Designing a minibinder for Mycoplasma YbeY

A tyrosine on a beta strand of the Mycoplasma endoribonuclease YbeY offers a binder both an aromatic ring to lean on and a hydroxyl to hydrogen-bond with. The site around it takes in neighboring strands, a helix and several loops, and our 82-residue minibinder meets it with two helices.

Target sequence: MHLSILNPLSYPLPPTLYDRLEVIYAHLKERFLIPDCEVELAIVHEEEIRRLNATYRNQDKVTDVLSFPVKTESHESFLGAIYFCYSEVINRNEDFLSGFCYLFIHSFLHLLGYEHSEEMFSLQDEIFSKFF

Starting binder: NKEIIKKLEQIYVLLEIILEVHGAQLENLYKELEKAIENGDSSPEEVEKAMRKFFRYAKLFLKMLALIQEEFEEVVEEAKKQ

Structure prediction before any mutation:
């Protein structure tokens, strides 16, 4: 299954982004033995992500990415949704392509249930280094 | 109860985002399918492609609603503790 990014506001994306994400996604599915998983990715306006961040994280501010994992195993193929803020990905990264892919790996691990820890960040960096 | 109200607000905001972002995409795919069916110049392959895109995304959209259902289940469980 191909990974797609919902981009309703038509933000400009690097032409190689989809190909790089597909390779990373295939690696993640193989590494974690979840070949049939699905994720929904969307790039949303900063006000939409601010509202989510304010209500779910008690931080009334814009952030670069938020993930919403499905909590029950009855939806095993669907891991959840990842929302990106275009302006924050640009503002927080020197390179959009590598920044977006880094955040995708980070968010994917969250969908799998990893919490922030040195182990998670080491795993995230290991995976990222294979593609950048 | 402030905790329950906070959780209901979270559900409302997430539902709004799902409808505004993903619901709009589903509607766009429906309009593409509708145009393909109504346009006499569309090939059978073009109609089938539009139909597959619409139904595949509709299935995904329904799975997105599972996020909302899970949040509501948490609210119900919390309310039962009251």
């Amino acid at each position: 299954m191909h990974l797609s990014i919902l981009n309703p506001l038509s933000y400009p994306l690097p032409p190689t982004l989809y190909d790089r994400l597909e390779v990373i996604y295939a690696h993640l599915k193989e590494r974690f033995l979840i070949p049939d998983c699905e994720v929904e990715l969307a790039i949303v306006h900063e006000e939409e992500i601010r509202r989510l961040n304010a209500t779910y994280r008690n931080q009334d501010k814009v952030t670069d990415v938020l993930s919403f994992p499905v909590k029950t195993e009855s939806h095993e193929s669907f891991l959840g949704a990842i929302y990106f803020c275009y302006s924050e990905v640009i503002n927080r990264n020197e390179d959009f392509l590598s920044g977006f892919c880094y955040l995708f790996i980070h968010s994917f691990l969250h969908l799998l249930g990893y919490e922030h820890s040195e182990e998670m960040f080491s795993l995230q960096d290991e995976i990222f280094s294979k593609f950048f | 109860n402030k905790e329950i109200i906070k959780k209901l607000e979270q559900i409302y905001v997430l539902l709004e985002i799902i409808l505004e972002v993903h619901g709009a995409q589903l509607e766009n795919l429906y309009k593409e399918l509708e145009k393909a069916i109504e346009n006499g110049d569309s090939s059978p392959e073009e109609v089938e492609k539009a139909m597959r895109k619409f139904f595949r995304y509709a299935k995904l959209f329904l799975k997105m609603l599972a996020l909302i259902q899970e949040e509501f289940e948490e609210v119900v469980e919390e309310a039962k503790k009251q």

Every structure and binding effect here comes from computation, and none has been measured. Each design makes replacements in the baseline, the best binder so far, and is compared with it.

1. Do L14M and L67I damage binding to the target? Prediction: They don't; binding improves. On the binder's first helix, Met14 keeps leucine's contacts with target Leu52 and Tyr56 and also reaches Phe68 and Tyr83, plausibly because its longer, flexible chain fits among the rings. On the second helix, Ile67 trades target Phe68 and Val70 for His75 and Phe78. Either replacement could be responsible, and both enter the baseline.

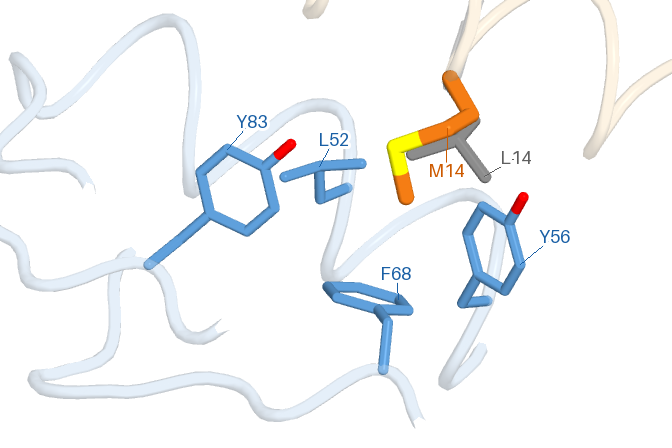
L14M beside target Leu52, Tyr56, Phe68 and Tyr83, with the old side chain gray, the new one orange and target residues blue. Only one of the repeated predictions is pictured each time, with dashes for its possible hydrogen bonds; a bond that most other predictions lack is treated as absent in the text.

2. Do V13Q and E70A leave binding unchanged? Prediction: No, binding drops sharply. In the baseline, binder Val13 rests against Arg51 and Thr55 on the target's helix, while binder Glu70 hydrogen-bonds to target Thr72, Ser74 and His75. Glutamine makes the first position polar, and alanine cannot form those side-chain bonds. The variant can't be placed reliably, so the cause stays open.

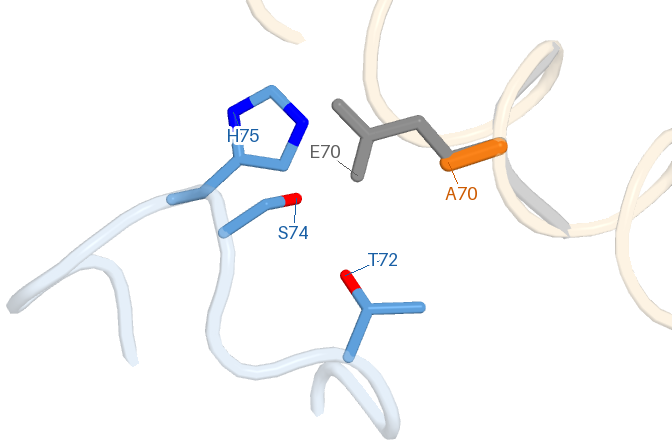
E70A, overlaid on the baseline's pose, near target Thr72, Ser74 and His75.

3. Do E9Q and Q25Y raise, lower or preserve binding? Prediction: They lower it. Binder Glu9 only grazes target Thr55, so it has little to lose. Binder Gln25 lies against target Leu6 and Pro8 and hydrogen-bonds to the backbone of Asn7, whereas tyrosine keeps only Leu6. A bulky ring may suit this loop less well than a slim amide, though the pairing leaves that unproven.

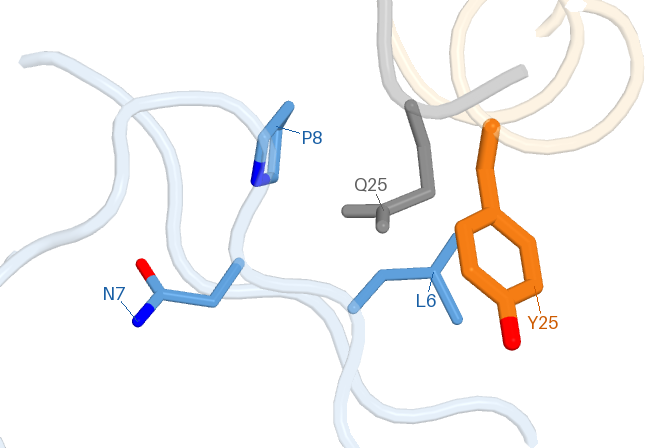
Q25Y beside target Leu6, Asn7 and Pro8.

4. Is Y57F something I'd regret ordering? Prediction: No, it improves binding. Tyr57, on the binder's second helix, touches target Leu6 and hydrogen-bonds to the backbone of Ile5. Phenylalanine gives up that bond and lays its ring against both residues. The bond is evidently dispensable in the model, although this small exchange doesn't fully explain the gain. Phe57 joins the baseline.

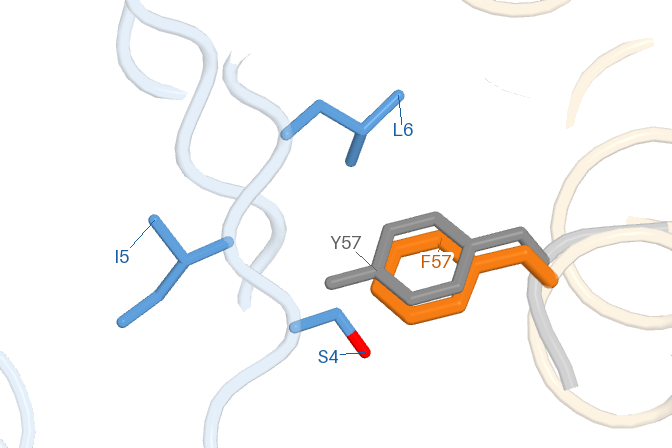
Y57F beside target Ser4, Ile5 and Leu6.

5. Do E20Q and A24D damage binding? Prediction: They do; binding suffers. Binder Glu20 forms a salt bridge with target Arg51 but sits close to the like-charged Glu48. Glutamine gives up the bridge and hydrogen-bonds to Glu48 instead. Binder Asp24 still touches target Pro8, as alanine does, but putting a charge against that nonpolar ring may be costly.

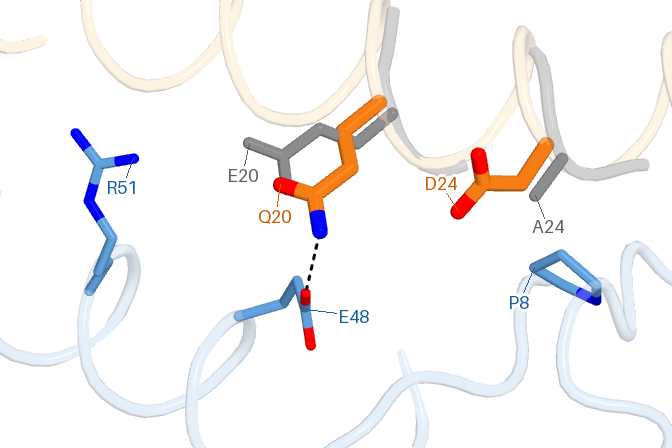
E20Q and A24D with target Pro8, Glu48 and Arg51.

6. Do V21I and E74D leave binding unchanged? Prediction: Yes, essentially unchanged. Binder Ile21 keeps target Leu6 and exchanges Pro8 for Val44 and Tyr83, while binder Ile17 loses Tyr83 and Glu20 loses its salt bridge. The larger side chain seems to redistribute contacts without a net gain. Either acid at binder position 74 merely brushes target Thr72. The baseline stays.

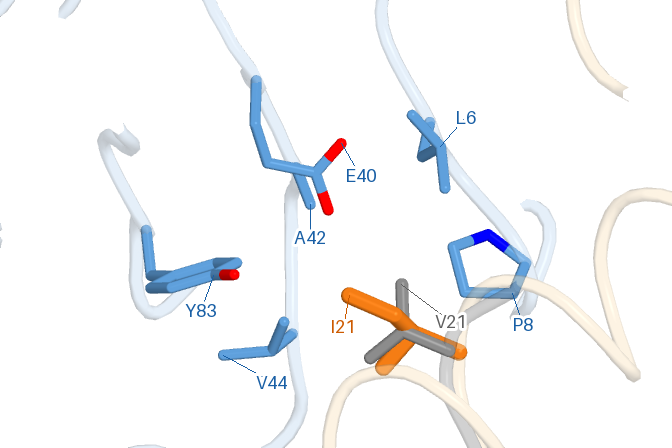
V21I among target Leu6, Pro8, Val44 and Tyr83.

7. Do E9Q and E71W raise, lower or preserve binding? Prediction: They preserve it. Binder Gln9 stays at the fringe, near target Thr55. Binder Glu71 hardly reaches target Lys71 and Thr72, and tryptophan finds a nonpolar contact with Val70, but the pair isn't adopted. Seeing E9Q tolerated here points toward Q25Y as the problem in design 3.

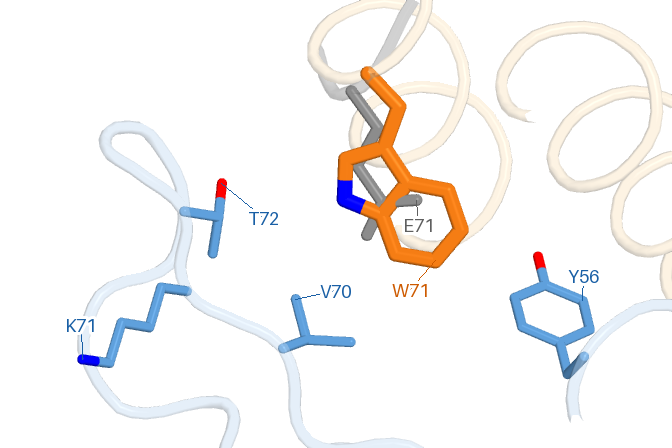
E71W near target Tyr56, Val70, Lys71 and Thr72.

8. Would I regret ordering E9A? Prediction: Not really; binding is unchanged. Alanine at binder position 9 skims target Thr55 just as glutamate does. Removing the charge and most of the side chain makes no clear difference, as expected at the edge of an interface. The baseline keeps Glu9.

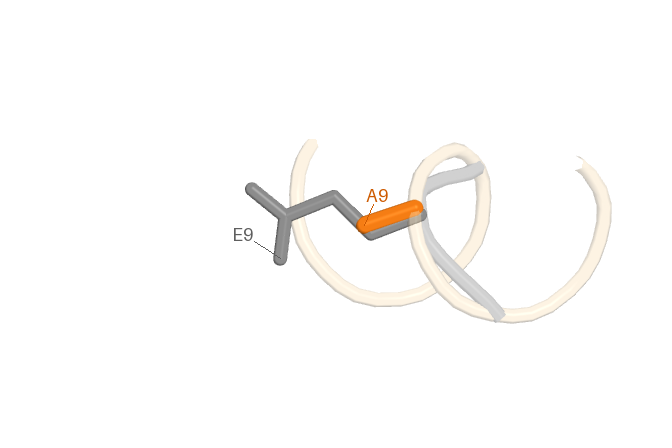
E9A, with no target residue close enough to be drawn.

9. Does E20M damage binding? Prediction: It doesn't; binding holds steady. Binder Met20 lies against target Glu48, removing both the repulsion from that residue and the salt bridge to Arg51. The two effects may cancel, and Glu20 stays. Since the bridge can be spared, A24D becomes the likelier culprit in design 5, though it isn't tested alone.

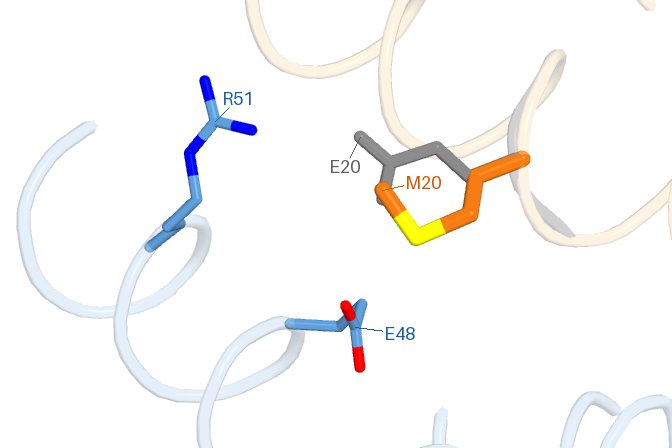
E20M beside target Glu48 and Arg51.

10. Do I11L and E70P leave binding unchanged? Prediction: No, binding falls steeply. Binder position 11 has only a glancing contact with target Tyr56, before and after. Binder Pro70 loses glutamate's hydrogen bonds to target Thr72, Ser74 and His75. Proline also lacks the backbone NH that a helix relies on, so the damage may come from distorting the binder itself.

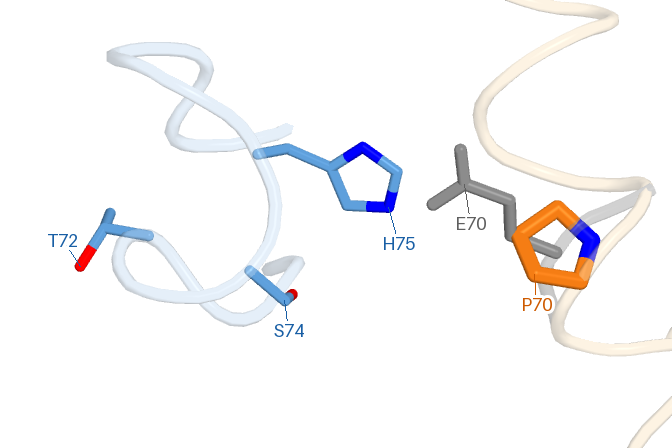
E70P near target Thr72, Ser74 and His75.

11. Do R56M and E71H raise, lower or preserve binding? Prediction: They lower it greatly. Binder Arg56 hydrogen-bonds to the backbone of target Leu3, which methionine's side chain cannot do in the same way. Binder Glu71 is peripheral and has already tolerated tryptophan. That casts suspicion on R56M, but with no dependable model of this complex, it remains a guess.

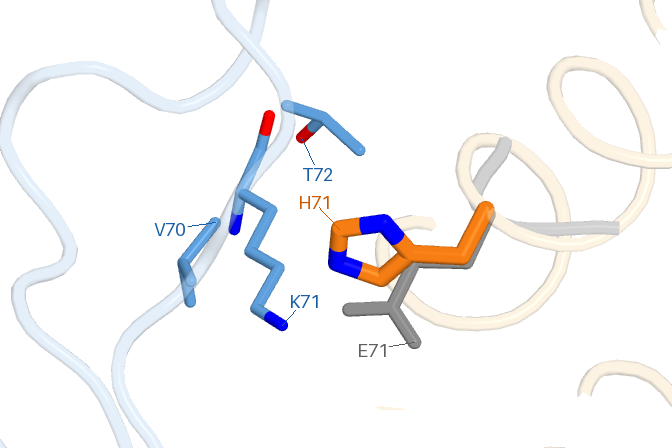
E71H, overlaid on the baseline's pose, near target Val70, Lys71 and Thr72.

12. Are E70Q and E71V replacements I'd regret ordering? Prediction: Probably; binding gets much worse. Binder Gln70 keeps only faint contact with target Lys71 and Thr72, and Val71 has no lasting partner. On the other helix, binder Met14 loses target Leu52 and Tyr83, and Val13 loses Arg51. The cost may lie in this wider loosening, perhaps helped by valine's poor fit to helices.

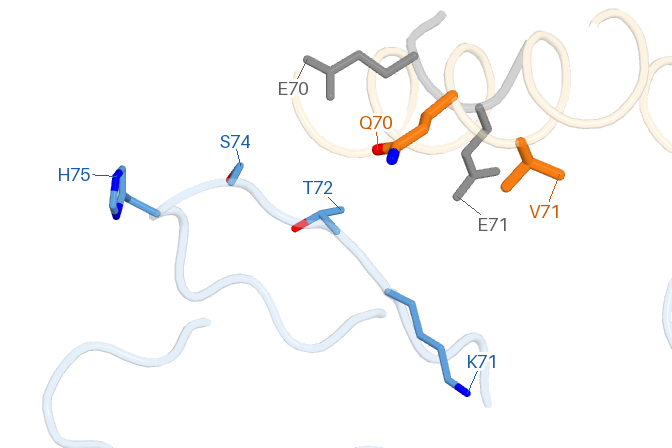
E70Q and E71V near target Lys71, Thr72, Ser74 and His75.

13. Do E16R and N28D damage binding? Prediction: They do; binding suffers badly. Binder Glu16 forms a salt bridge with target Arg51, so arginine would set like charges together. Binder Asn28 hydrogen-bonds to the backbone of target Pro8, and aspartate lacks its amide donor. Either could hurt, and the variant's position is too uncertain to tell which does.

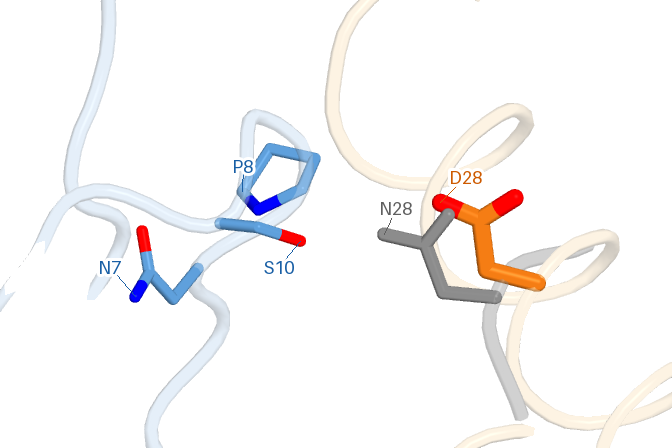
N28D, overlaid on the baseline's pose, near target Asn7, Pro8 and Ser10.

14. Do M64R and E70S leave binding unchanged? Prediction: No, binding goes up. Arg64, on the binder's second helix, keeps methionine's contacts with target Glu40 and Phe78, and adds a salt bridge to Glu40 and a hydrogen bond to Tyr83. A long chain with a positive tip suits this mix of rings and acid, making it the likely source of the gain. Binder Ser70 has no stable partner, so Glu70's hydrogen bonds are not essential in this setting, and their loss alone may not explain designs 2, 10 and 12. Both replacements enter the baseline.

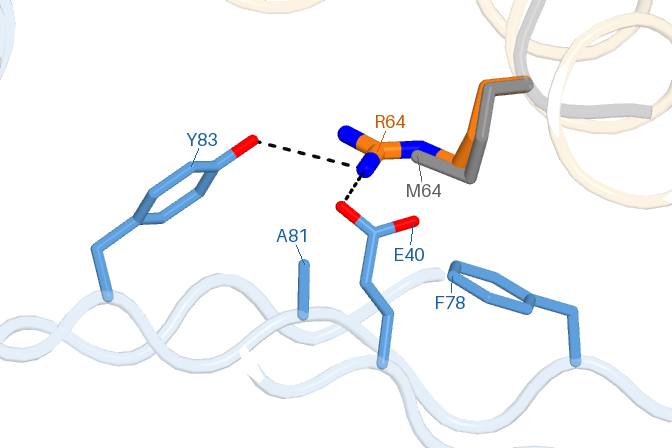
M64R among target Glu40, Phe78, Ala81 and Tyr83.

15. Do I17L and R64Q raise, lower or preserve binding? Prediction: They lower it. Binder Leu17 touches the same target residues as isoleucine: Glu48, Leu52 and Tyr83. Binder Gln64 still contacts target Phe78 and hydrogen-bonds to Glu40, but the salt bridge and the bond to Tyr83 are gone. This suggests that arginine's charge and reach matter, though leucine's different shape could contribute.

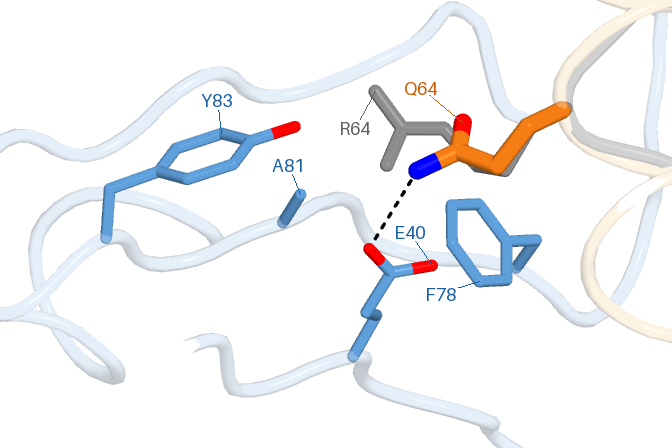
R64Q among target Glu40, Phe78, Ala81 and Tyr83.

16. Would I regret ordering Q25N? Prediction: Probably; binding gets worse. Binder Asn25 keeps both the contact with target Leu6 and the bond to the Asn7 backbone, so its own contacts don't explain the drop. Elsewhere, binder Met14 loses target Tyr83, and Leu60 loses Glu40 and Phe78. Perhaps the shorter side chain holds its bond only by shifting the binder.

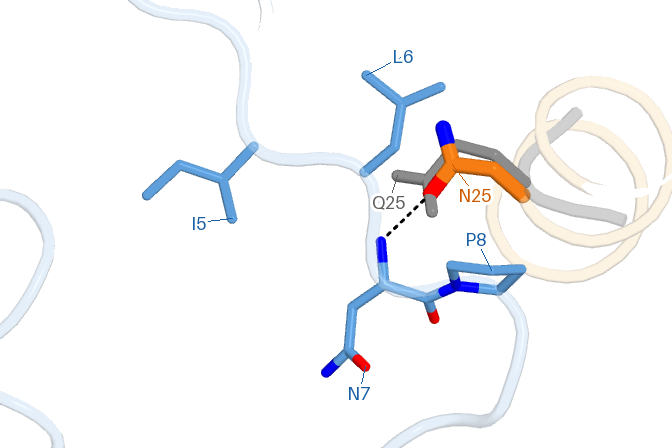
Q25N beside target Ile5, Leu6, Asn7 and Pro8.

17. Does F57Y damage binding? Prediction: It doesn't; binding is stable. Binder Tyr57 covers target Ser4, Ile5 and Leu6 as phenylalanine now does, and regains the bond to the Ile5 backbone. Phenylalanine's advantage in design 4 therefore seems to depend on the rest of the binder. Phe57 stays.

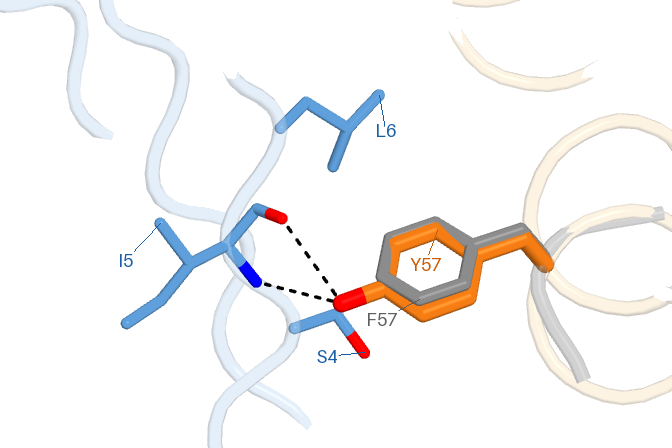
F57Y beside target Ser4, Ile5 and Leu6.

18. Do K6Q and F57V leave binding unchanged? Prediction: No, binding goes down. Binder position 6 stays on the margin, by target Thr55 and Asn58. Binder Val57 scarcely reaches target Leu6 and loses Ser4 and Ile5 altogether. Valine is probably too short to cover this strand, making it the likelier cause.

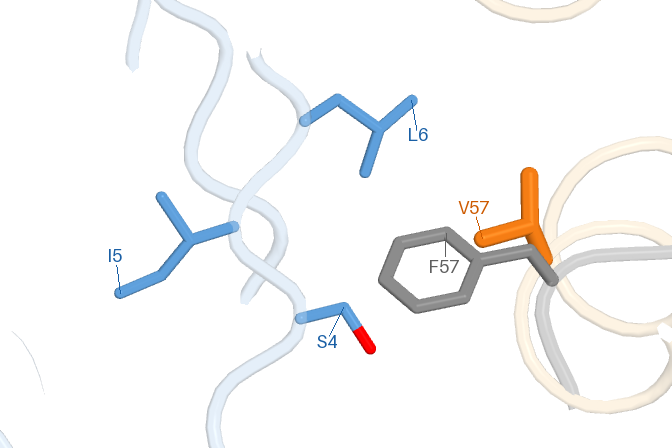
F57V near target Ser4, Ile5 and Leu6.

19. Do K31R and F57H raise, lower or preserve binding? Prediction: They preserve it. Neither lysine nor arginine at binder position 31 engages the target consistently. Binder His57 loses target Ser4 and Ile5 but stays firmly against Leu6. Set beside valine, this suggests that a ring reaching Leu6 is enough. The baseline stands.

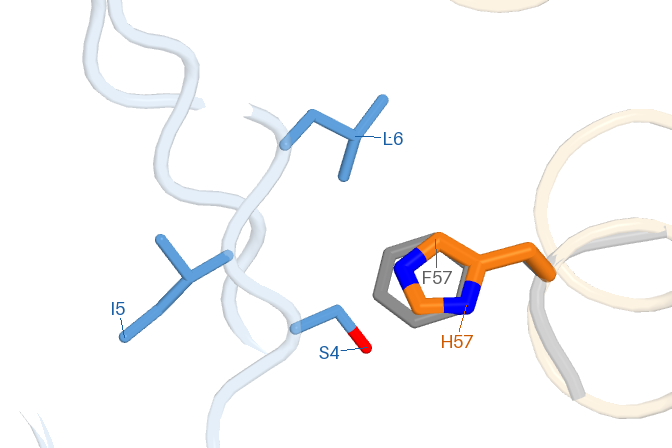
F57H beside target Ser4, Ile5 and Leu6.

The best binder overall is design 14, which carries L14M, Y57F, M64R, L67I and E70S. It has a confidently modelled interface and is predicted to bind far better than the start.

Final binder: NKEIIKKLEQIYVMLEIILEVHGAQLENLYKELEKAIENGDSSPEEVEKAMRKFFRFAKLFLKRLAIIQSEFEEVVEEAKKQ

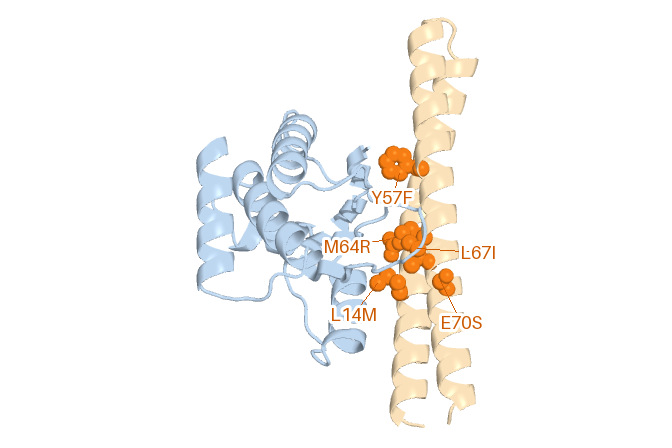
The final complex, with the target pale blue, the binder pale orange and side chains that differ from the start as orange spheres.

So what does YbeY want? On the binder's first helix, the predictions favor nonpolar side chains at positions 13, 14, 17 and 21, with Met14 reaching target Leu52, Tyr56, Phe68 and Tyr83. Polar residues flank them: binder Gln10 bonds to target Thr55 and Tyr56, Glu16 pairs with Arg51, and His22 bonds to Glu40. At the target's Asn7–Pro8 loop, they favor keeping binder Ala24, Gln25 and Asn28, with the clearest evidence for glutamine.

On the second helix, the predictions favor a ring at 57 against target Leu6, arginine at 64 between target Glu40 and Tyr83, and Leu60 and Ile67 against target Phe78. Binder Lys63 pairs with target Glu38, and Arg56 looks worth keeping. Positions 9, 20, 31 and 74 appear tolerant, and serine serves at 70 alongside Arg64.

The predictions argue against shortening Gln25 and, less directly because these replacements come in pairs, against tyrosine at 25, a positive charge at 16, an acid at 24, valine at 57, glutamine at 64 and proline at 70.